The target is a bacterial S4 domain protein: MEKLAVQIETEYITLTNLLKYAGVVMSGGQAHELIEAGFVSLNGQTVLEKRKKIRAGDEVTVKGMAAITVSNEN

The starting binder is an antibody Fv: VH: QVQLVQSGAEVKKPGASVKVSCKASGYTFTGHAINWVRQAPGQGLEWMGWIIPENGGTNYAQKVQGRVTMTADTSTSTAYMDLRSLRSDDTAVYYCARLSLIRNSIVLDVWGQGTTVTVSS VL: DIVMTQTPLSLSVTPGQPASISCKSSQSLLEDDGENDLYWYLQKPGQPPQLLIYKASNRASGVPDRFSGSGSGTDFTLKISRVEAEDVGIYYCMQGFTGPYTFGQGTKVEIK

In silico complex, binder last:
């Protein structure tokens, strides 16, 4: 499982776009498949909401693929 | 200021290889993927692929799959695009561009100045 | 791959007059959050491309309000309400919906 660090300059990034931006997937459709299958958790809790807002301080885990920590670039 | 500075122009013969560099400054290099886009003379823009400096992950456009290698050196904040088995239709200006986030939108916000690669017999 | 088709390929405009550029995608660019992964770039002569519009309708920082984007799904439009000399260049739409990311053929805008 790969550990990734993502910095955002915005208040939030949606879960779908986080997975694209971090390079875990290449499309929104691929992100949706992972989320719908229950492979994605936010701070240890499974998330099925594709547009879940992810903010600095959050950790998103994609089962068997990546653990993403999100921080401010500022 | 955020800046991408590319290596100088190259003239190559068919069958050779070229390696273009893209040095980043003014931001955390590992926080942003680097995309490569080329533009043949008098033609439009063609996306070639991207490199994620954090983990070395790449994705290449089908047209160049098998001939291109994109790499990143995090110690020098420099991305590279190596294109092999050059053909005359690889003659183009090659741009690197930073992937960034604006209001939940993924964009190419900063572009290098371009590197002209000429492939001639 | 998603094919992006721009019309017209060339546009000659009297200064101060409007201009309109169409971009059509071979499949929908609409995400389930209601946003379209469609972007507009301007390449001025001798320069790299610069971002004008992101997510179909949002102006990038520093872009004058005479530029506007609209459309959804497969049909998108860039409008310039009053073309100025500094607007000369080649305009590209780009989809960011799925890799490989693809561009339209470009629309060259000139002042006549």
């Amino acid at each position: 499982m790969e550990k990734l660090a993502v910095q955002i300059e915005t208040e939030y990034i949606t879960l779908t776009n986080l997975l694209k931006y971090a390079g875990v997937v290449m499309s929104g459709g691929q992100a949706h498949e992972l989320i719908e299958a229950g492979f994605v958790s936010l701070n240890g809790q499974t998330v099925l909401e594709k547009r879940k807002k992810i903010r600095a301080g959050d950790e998103v885990t994609v089962k068997g693929m990546a653990a993403i920590t999100v921080s401010n670039e500022n | 200021q955020v800046q991408l500075v590319q290596s100088g122009a190259e003239v190559k013969k068919p069958g050779a290889s070229v390696k273009v560099s893209c040095k980043a400054s003014g931001y955390t290099f590992t926080g942003h993927a680097i995309n490569w886009v080329r533009q043949a003379p008098g033609q439009g823009l063609e996306w070639m692929g991207w490199i994620i400096p954090e983990n070395g992950g790449t994705n290449y456009a089908q047209k160049v799959q098998g001939r291109v290698t994109m790499t990143a050196d995090t110690s020098t904040s420099t991305a590279y695009m190596d294109l092999r088995s050059l053909r005359s239709d690889d003659t183009a200006v090659y741009y690197c561009a930073r992937l960034s986030l604006i209001r939940n939108s993924i964009v190419l916000d900063v572009w290098g100045q371009g590197t002209t690669v000429t492939v001639s017999s | 791959d998603i094919v992006m088709t721009q019309t017209p390929l060339s546009l000659s405009v009297t200064p101060g007059q409007p201009a309109s550029i169409s971009c059509k995608s071979s499949q929908s660019l609409l995400e389930d959050d209601g946003e379209n992964d469609l972007y507009w770039y301007l390449q001025k002569p001798g320069q790299p491309p610069q971002l004008l519009i992101y997510k179909a309708s949002n102006r990038a920082s520093g872009v004058p309000d005479r530029f506007s984007g609209s459309g959804s799904g497969t049909d998108f439009t860039l409008k310039i309400s009053r073309v100025e000399a500094e607007d000369v260049g080649i305009y590209y739409c780009m989809q960011g919906f799925t890799g490989p990311y693809t561009f339209g053929q470009g629309t060259k805008v000139e002042i006549k």

Binder residues carry the prefix H: for the heavy chain or L: for the light chain, and residues without a prefix belong to the target. Numbering runs sequentially along each chain, not by an antibody scheme. All structures and binding changes here are computed, reflecting a prediction of each variant's interface rather than a measurement.

The site combines a strand from Glu2 to Ile8, helical residues including Asn17, Lys20 and Tyr21, and loop residues such as Ile13, Thr14, Met26 and Arg51. At the start, CDR-H3 lies against Ile13, Asn17 and Tyr21, while CDR-H1 and CDR-H2 reach the strand. The light chain offers acidic side chains to Lys20 and a backbone hydrogen bond to Met26. Each trial edits the template, meaning the best design so far, and is compared with it.

Does changing H:His32 to Val and H:Ile52 to Gln improve complementarity with the target? No, predicted binding is about the same, and the template stays. In CDR-H1, valine gives up the histidine's hydrogen bonds to Tyr21 and Glu73 and rests against Tyr21 instead. In CDR-H2, glutamine only grazes Ala22, much as isoleucine grazes Ala22 and Gly23. Nonpolar contact may offset the lost hydrogen bonds, although the paired edits could also mask each other.

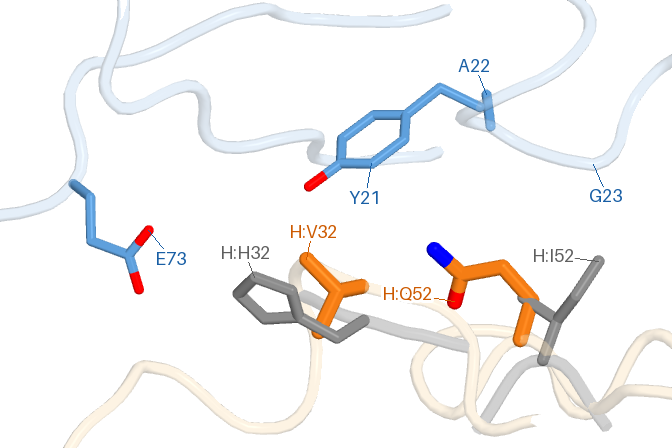
H:His32 to Val and H:Ile52 to Gln, with old side chains in gray, new ones in orange, and target residues Tyr21, Ala22, Gly23 and Glu73 in blue. Here and below, any dashes link polar atoms that lie close in one sampled model; the text counts only contacts that most of the models share.

What is the impact of H:Tyr27 to Val with L:Glu31 to Tyr on binding strength? Predicted strength decreases, and both edits are dropped. In the template, L:Glu31 forms a salt bridge with Lys20, while H:Tyr27 hardly reaches Glu73. The variant cannot be placed reliably on the target, so its contacts are unknown. Removing a charge partner of Lys20 is a plausible cause, but the missing aromatic ring could also unsettle CDR-H1.

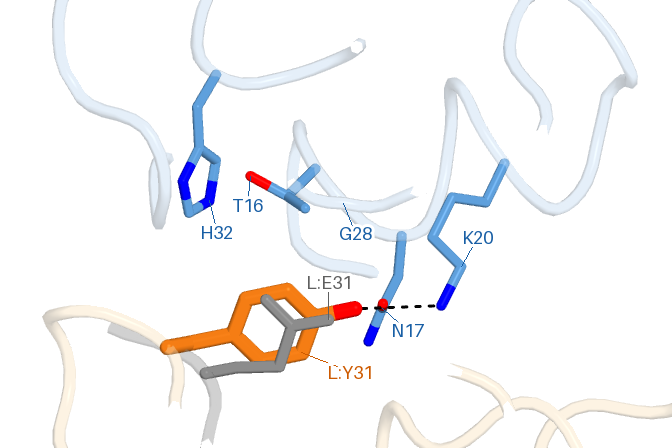
L:Glu31 to Tyr, shown with Asn17, Lys20 and His32 of the target.

Does L:Phe97 to Tyr leave the target bound more firmly than the template does? No, about as firmly in the prediction, so phenylalanine stays. It skims Lys20 and the stretch from Met26 to Gly28, whereas tyrosine hydrogen-bonds to Lys20 through its backbone. That bond does not use the added hydroxyl, which may be why the edit matters little.

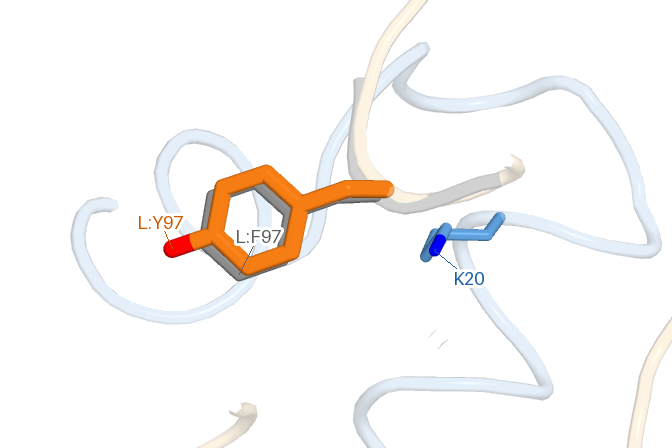
L:Phe97 to Tyr, shown with the target's Lys20.

Does H:Asn55 to Ser improve the fit at the interface? Yes, predicted binding improves, and the edit enters the template. Asparagine in this CDR-H2 position leans on Leu4, while the shorter serine only brushes Glu2 and Leu4. Less contact does not itself explain a gain, though a smaller residue might ease the loop's fit against the strand in this template.

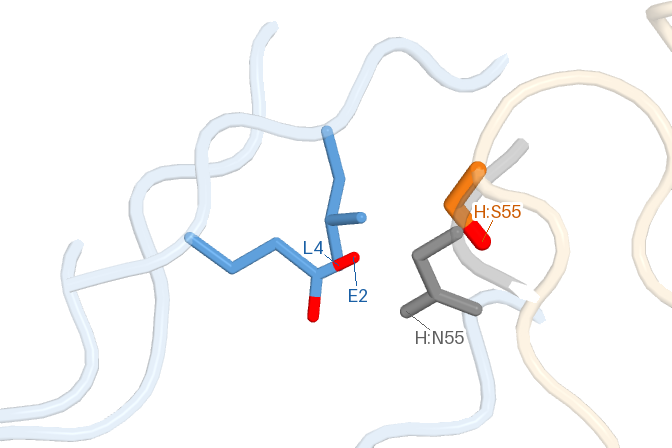
H:Asn55 to Ser, shown with the target's Glu2 and Leu4.

How does H:Ser100 to Met affect binding strength? Computed strength decreases, so serine is retained. The serine sits in CDR-H3 with only marginal contact to Tyr21, and the methionine variant yields no dependable bound arrangement. One possibility is that a long side chain lacks room here and disturbs the neighbors that cover Tyr21.

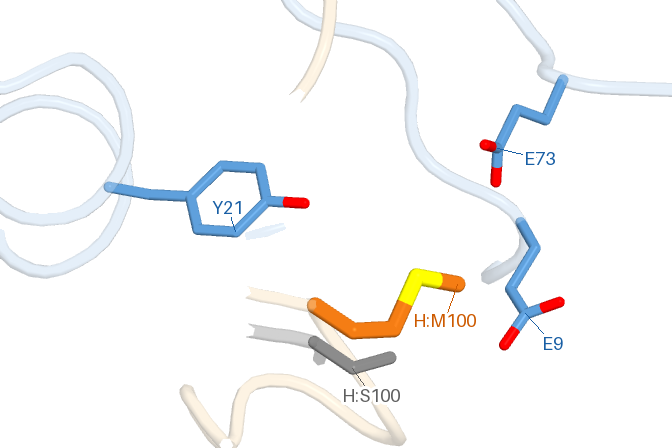
H:Ser100 to Met, shown with the target's Glu9, Tyr21 and Glu73.

Is the target held more firmly after changing H:Leu101 to Val and L:Asp32 to His? Yes, far more firmly by prediction, and both edits are carried forward. Valine keeps the leucine's hydrophobic contacts with Ile8, Ile13 and Tyr21 but leaves Thr10. In CDR-L1, histidine gives up the aspartate's salt bridge to Lys50 and backbone hydrogen bond to Arg51. It stays against the target's His32 and adds a hydrogen bond to it.

Elsewhere, H:Gly31 gains a backbone-to-backbone hydrogen bond with Gln7, H:His32 settles against Gln7, and H:Arg98 forms a salt bridge with Glu9. This suggests that the heavy chain seats better along the strand, but neither edit can be credited alone.

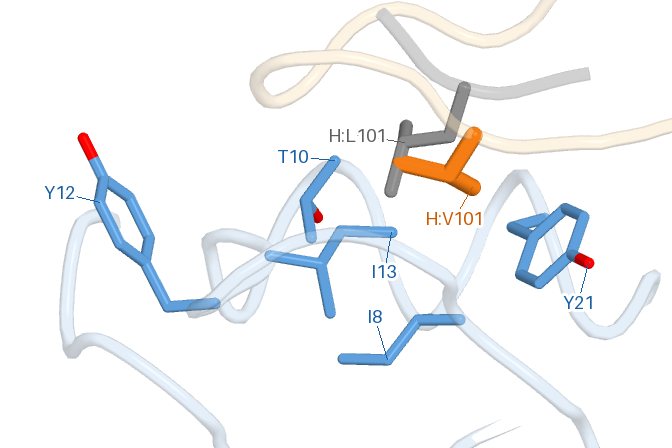
H:Leu101 to Val, shown with the target's Ile8, Thr10, Ile13 and Tyr21.

Does L:Gly99 to Leu make the interface more complementary? Yes, modelled binding improves, and leucine joins the template. This CDR-L3 position keeps its backbone hydrogen bond with Met26 and now also presses a side chain against it, while H:Trp50 and H:Asn59 lose their contact with Met26. Leucine probably makes a better partner for the flexible, nonpolar methionine.

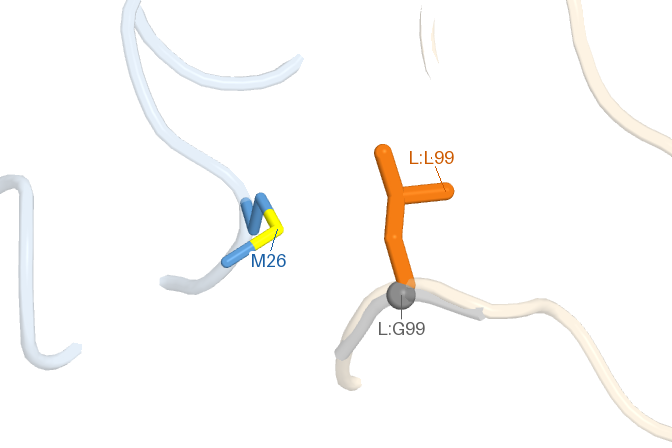
L:Gly99 to Leu, shown with the target's Met26.

What do H:Gly31 to Val and L:Thr98 to Gly do to binding strength? It is predicted to decrease, and neither edit is kept. Valine touches Ala5 and Gln7 but loses the glycine's backbone hydrogen bonds to Gln7 and Tyr21. H:Thr28 and H:His32 also come off Gln7, and H:Thr28 loses its backbone bond to Glu73, although the backbone of H:Leu99 gains one to Tyr21. In the light chain, glycine forfeits the threonine's hydrogen bond to the Met26 backbone and its packing against Ser27. Either crowding at the strand or a looser hold on the Met26 loop could be responsible.

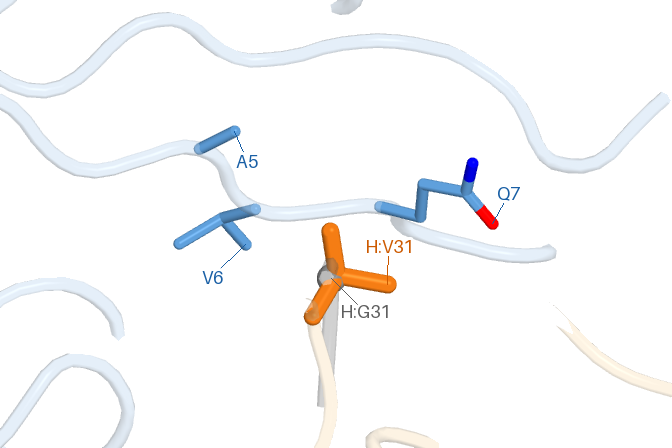
H:Gly31 to Val, shown with the target's Ala5, Val6 and Gln7.

Does H:Glu54 to Ser give a firmer hold on the target than the template has? Yes, the predicted hold is firmer, and the edit is adopted. Serine preserves the glutamate's contact with Ala5 and hydrogen bond to its backbone, without resting on Leu4. Meanwhile, H:His32 loses its bond to Glu73 and H:Val101 its contact with Ile8. The contacts alone do not account for the gain, but a short, neutral side chain may bond to the strand at a lower cost in desolvation and flexibility.

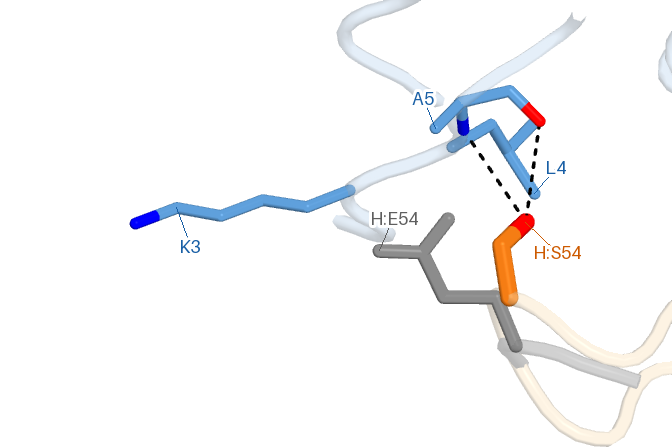
H:Glu54 to Ser, shown with the target's Lys3, Leu4 and Ala5.

Does H:Ser55 to Asn improve complementarity with the target? No, predicted binding is essentially unchanged, and serine stays. Serine now lies against Glu2, whereas asparagine hydrogen-bonds to Glu2 and reaches Leu4. Reversing the earlier edit has no clear cost, which suggests that serine's advantage depends on surroundings that have since changed, perhaps including the neighboring H:Glu54.

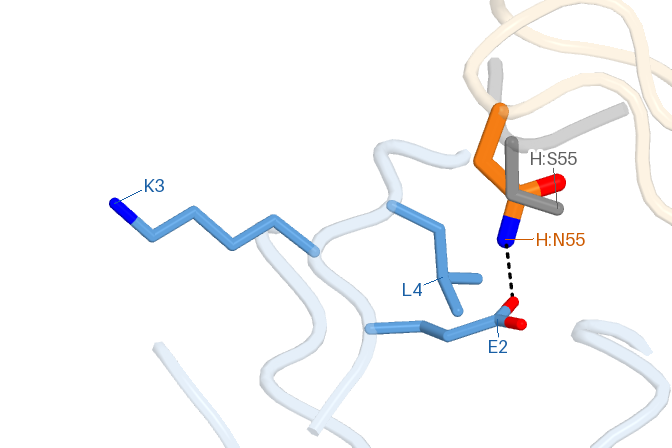
H:Ser55 to Asn, shown with the target's Glu2, Lys3 and Leu4.

What is the effect of H:Leu99 to Tyr on binding strength? Modelled strength decreases, so leucine remains. Both side chains sit against Tyr21. With tyrosine, H:Val101 regains Ile8 and the backbone of L:His32 bonds to Arg51, but L:Phe97 loses the backbone hydrogen bond it now makes to Lys20. The larger, rigid ring may shift how the two chains meet the helix.

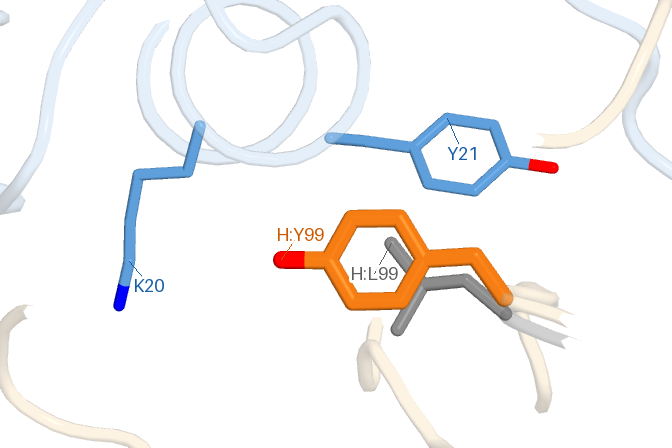
H:Leu99 to Tyr, shown with the target's Lys20 and Tyr21.

Is the target bound more firmly with H:Tyr27 to Phe? No, it is expected to be bound about as firmly, and the template is unchanged. Either ring makes only glancing contact with Glu73, so the hydroxyl at this CDR-H1 position appears dispensable.

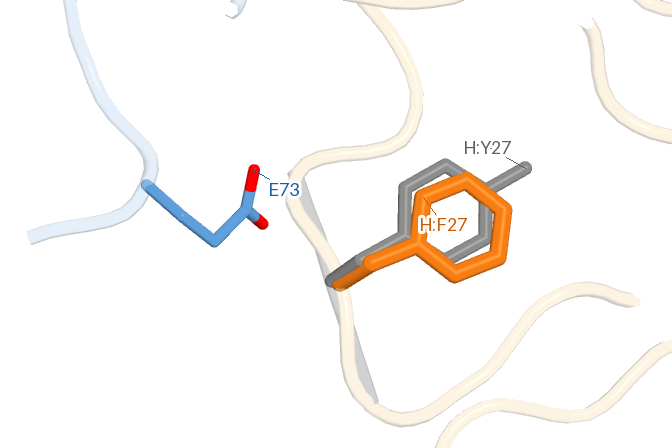
H:Tyr27 to Phe, shown with the target's Glu73.

Does combining H:Thr30 to Leu with H:Leu99 to Tyr improve the fit? No, predicted binding worsens, and the pair is set aside. H:Leu30 scarcely meets Ala5, just like the threonine it replaces. H:Tyr99 again sits on Tyr21, and H:Ser54 picks up contact with Leu4. Because the tyrosine edit is unfavorable alone, it is the likelier cause, and the CDR-H1 edit does not rescue it.

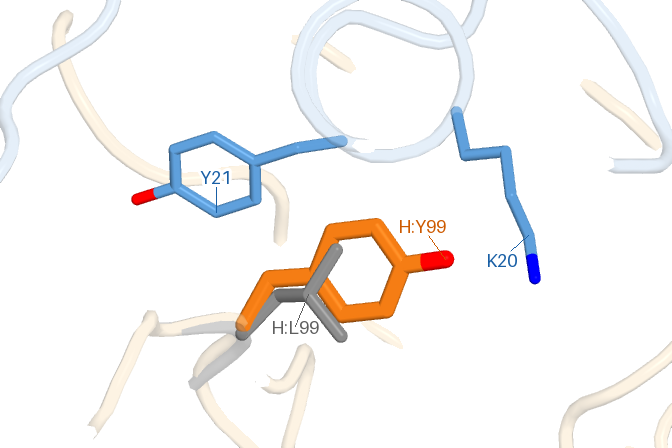
H:Leu99 to Tyr, with Lys20 and Tyr21 of the target.

How does binding strength respond to H:Leu99 to Trp with L:Asp33 to Tyr? It decreases in the prediction, and the template stands. Each new ring keeps its predecessor's partner, Tyr21 for H:Trp99 and Arg51 for L:Tyr33. However, H:Ile106 comes away from Asn17, and the backbone bond from L:Phe97 to Lys20 is lost. The resemblance to the H:Tyr99 variants points to excess bulk beside Tyr21, though the light-chain edit may contribute.

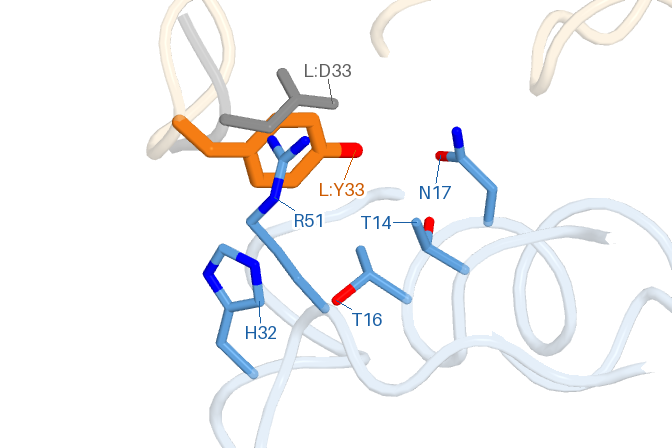
L:Asp33 to Tyr, shown with the target's Thr14, Asn17, His32 and Arg51.

Do H:Ser100 to Gly and L:Thr98 to Glu leave the target more firmly bound? No, the computed hold is about the same, and neither is carried forward. Glycine, like serine, stays at the fringe of Tyr21. Glutamate trades the threonine's hydrogen bond to the Met26 backbone for contact with Ser27. Unless the edits offset each other, that bond is replaceable, and the CDR-H3 position accepts another small residue more readily than methionine.

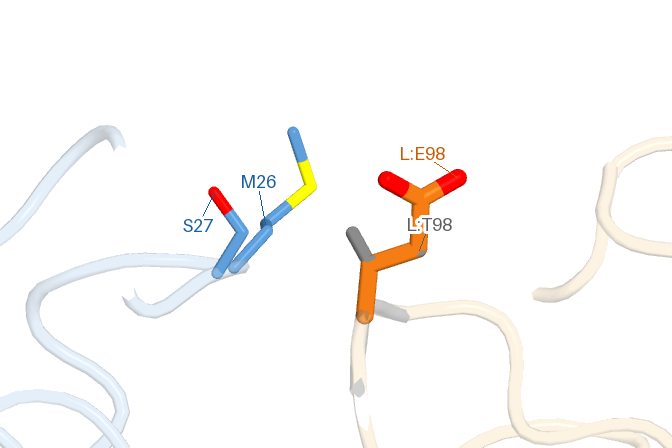
L:Thr98 to Glu, shown with the target's Met26 and Ser27.

Does L:Asp33 to Gln improve complementarity at the interface? No, modelled binding hardly moves, so aspartate stays. Both residues lie against Arg51 without forming a salt bridge, which may explain why the negative charge can be removed at little cost.

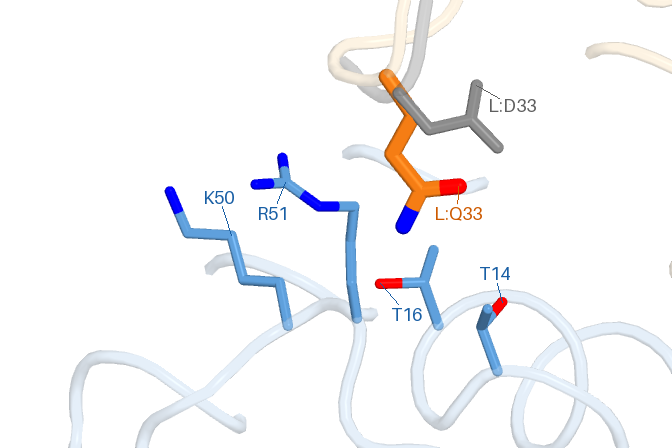
L:Asp33 to Gln, shown with the target's Thr14, Thr16, Lys50 and Arg51.

What impact does H:Ile52 to Leu have on binding strength? Predicted strength is largely unaffected, and isoleucine is retained. Isoleucine only skirts Leu4, Ala22 and Gly23, whereas leucine nestles against Leu4 and Val6. H:Ser55 also reaches Leu4, and H:Ser100 hydrogen-bonds to Glu9. The contacts do not reveal why these additions bring no clear benefit.

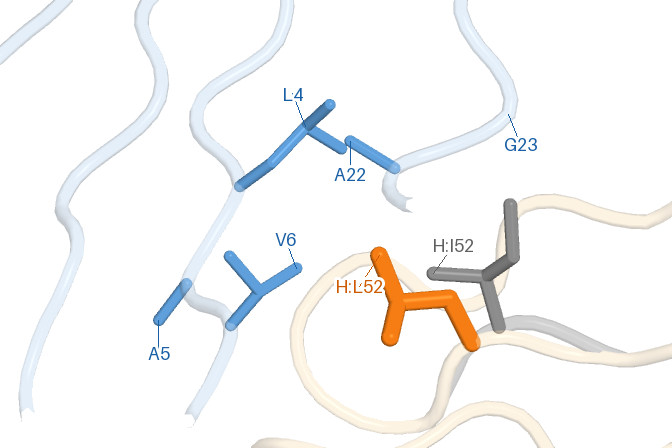
H:Ile52 to Leu, shown with the target's Leu4, Val6, Ala22 and Gly23.

The best design overall carries H:Glu54 to Ser, H:Asn55 to Ser, H:Leu101 to Val, L:Asp32 to His and L:Gly99 to Leu. It is predicted to bind far better than the start, and its interface is modelled with confidence.

Its sequence is: VH: QVQLVQSGAEVKKPGASVKVSCKASGYTFTGHAINWVRQAPGQGLEWMGWIIPSSGGTNYAQKVQGRVTMTADTSTSTAYMDLRSLRSDDTAVYYCARLSVIRNSIVLDVWGQGTTVTVSS VL: DIVMTQTPLSLSVTPGQPASISCKSSQSLLEHDGENDLYWYLQKPGQPPQLLIYKASNRASGVPDRFSGSGSGTDFTLKISRVEAEDVGIYYCMQGFTLPYTFGQGTKVEIK

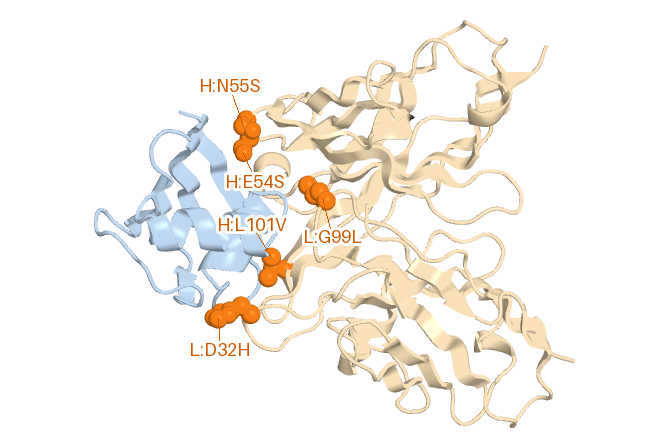
The whole final complex, with the target in pale blue, the binder in pale orange, and side chains that differ from the start as orange spheres.

Against this target, the predictions favor a compact aliphatic cluster around Tyr21, made of H:Leu99, H:Val101 and H:Ile106, with H:Asn104 hydrogen-bonding to Thr14 and Asn17 alongside. In the favored design, Lys20 meets the acids L:Glu31 and L:Asp37 and the backbones of L:Gly96 and L:Phe97. Met26 gets both a backbone hydrogen bond and a hydrophobic side chain from L:Leu99. L:His32 lies against the target's His32, though its benefit is seen only together with H:Val101. Along the strand, the predictions favor small, neutral residues that bond to the target's backbone, as H:Gly31 does at Gln7 and H:Ser54 at Ala5.

The predictions argue most consistently against aromatic rings in place of H:Leu99, and also against methionine in place of H:Ser100. Paired edits suggest, less certainly, avoiding added bulk at H:Gly31 or loss of the charge at L:Glu31. Extra contacts alone do not reliably improve predicted binding, so the favored side chains are those that fit while preserving the hydrogen bonds around them.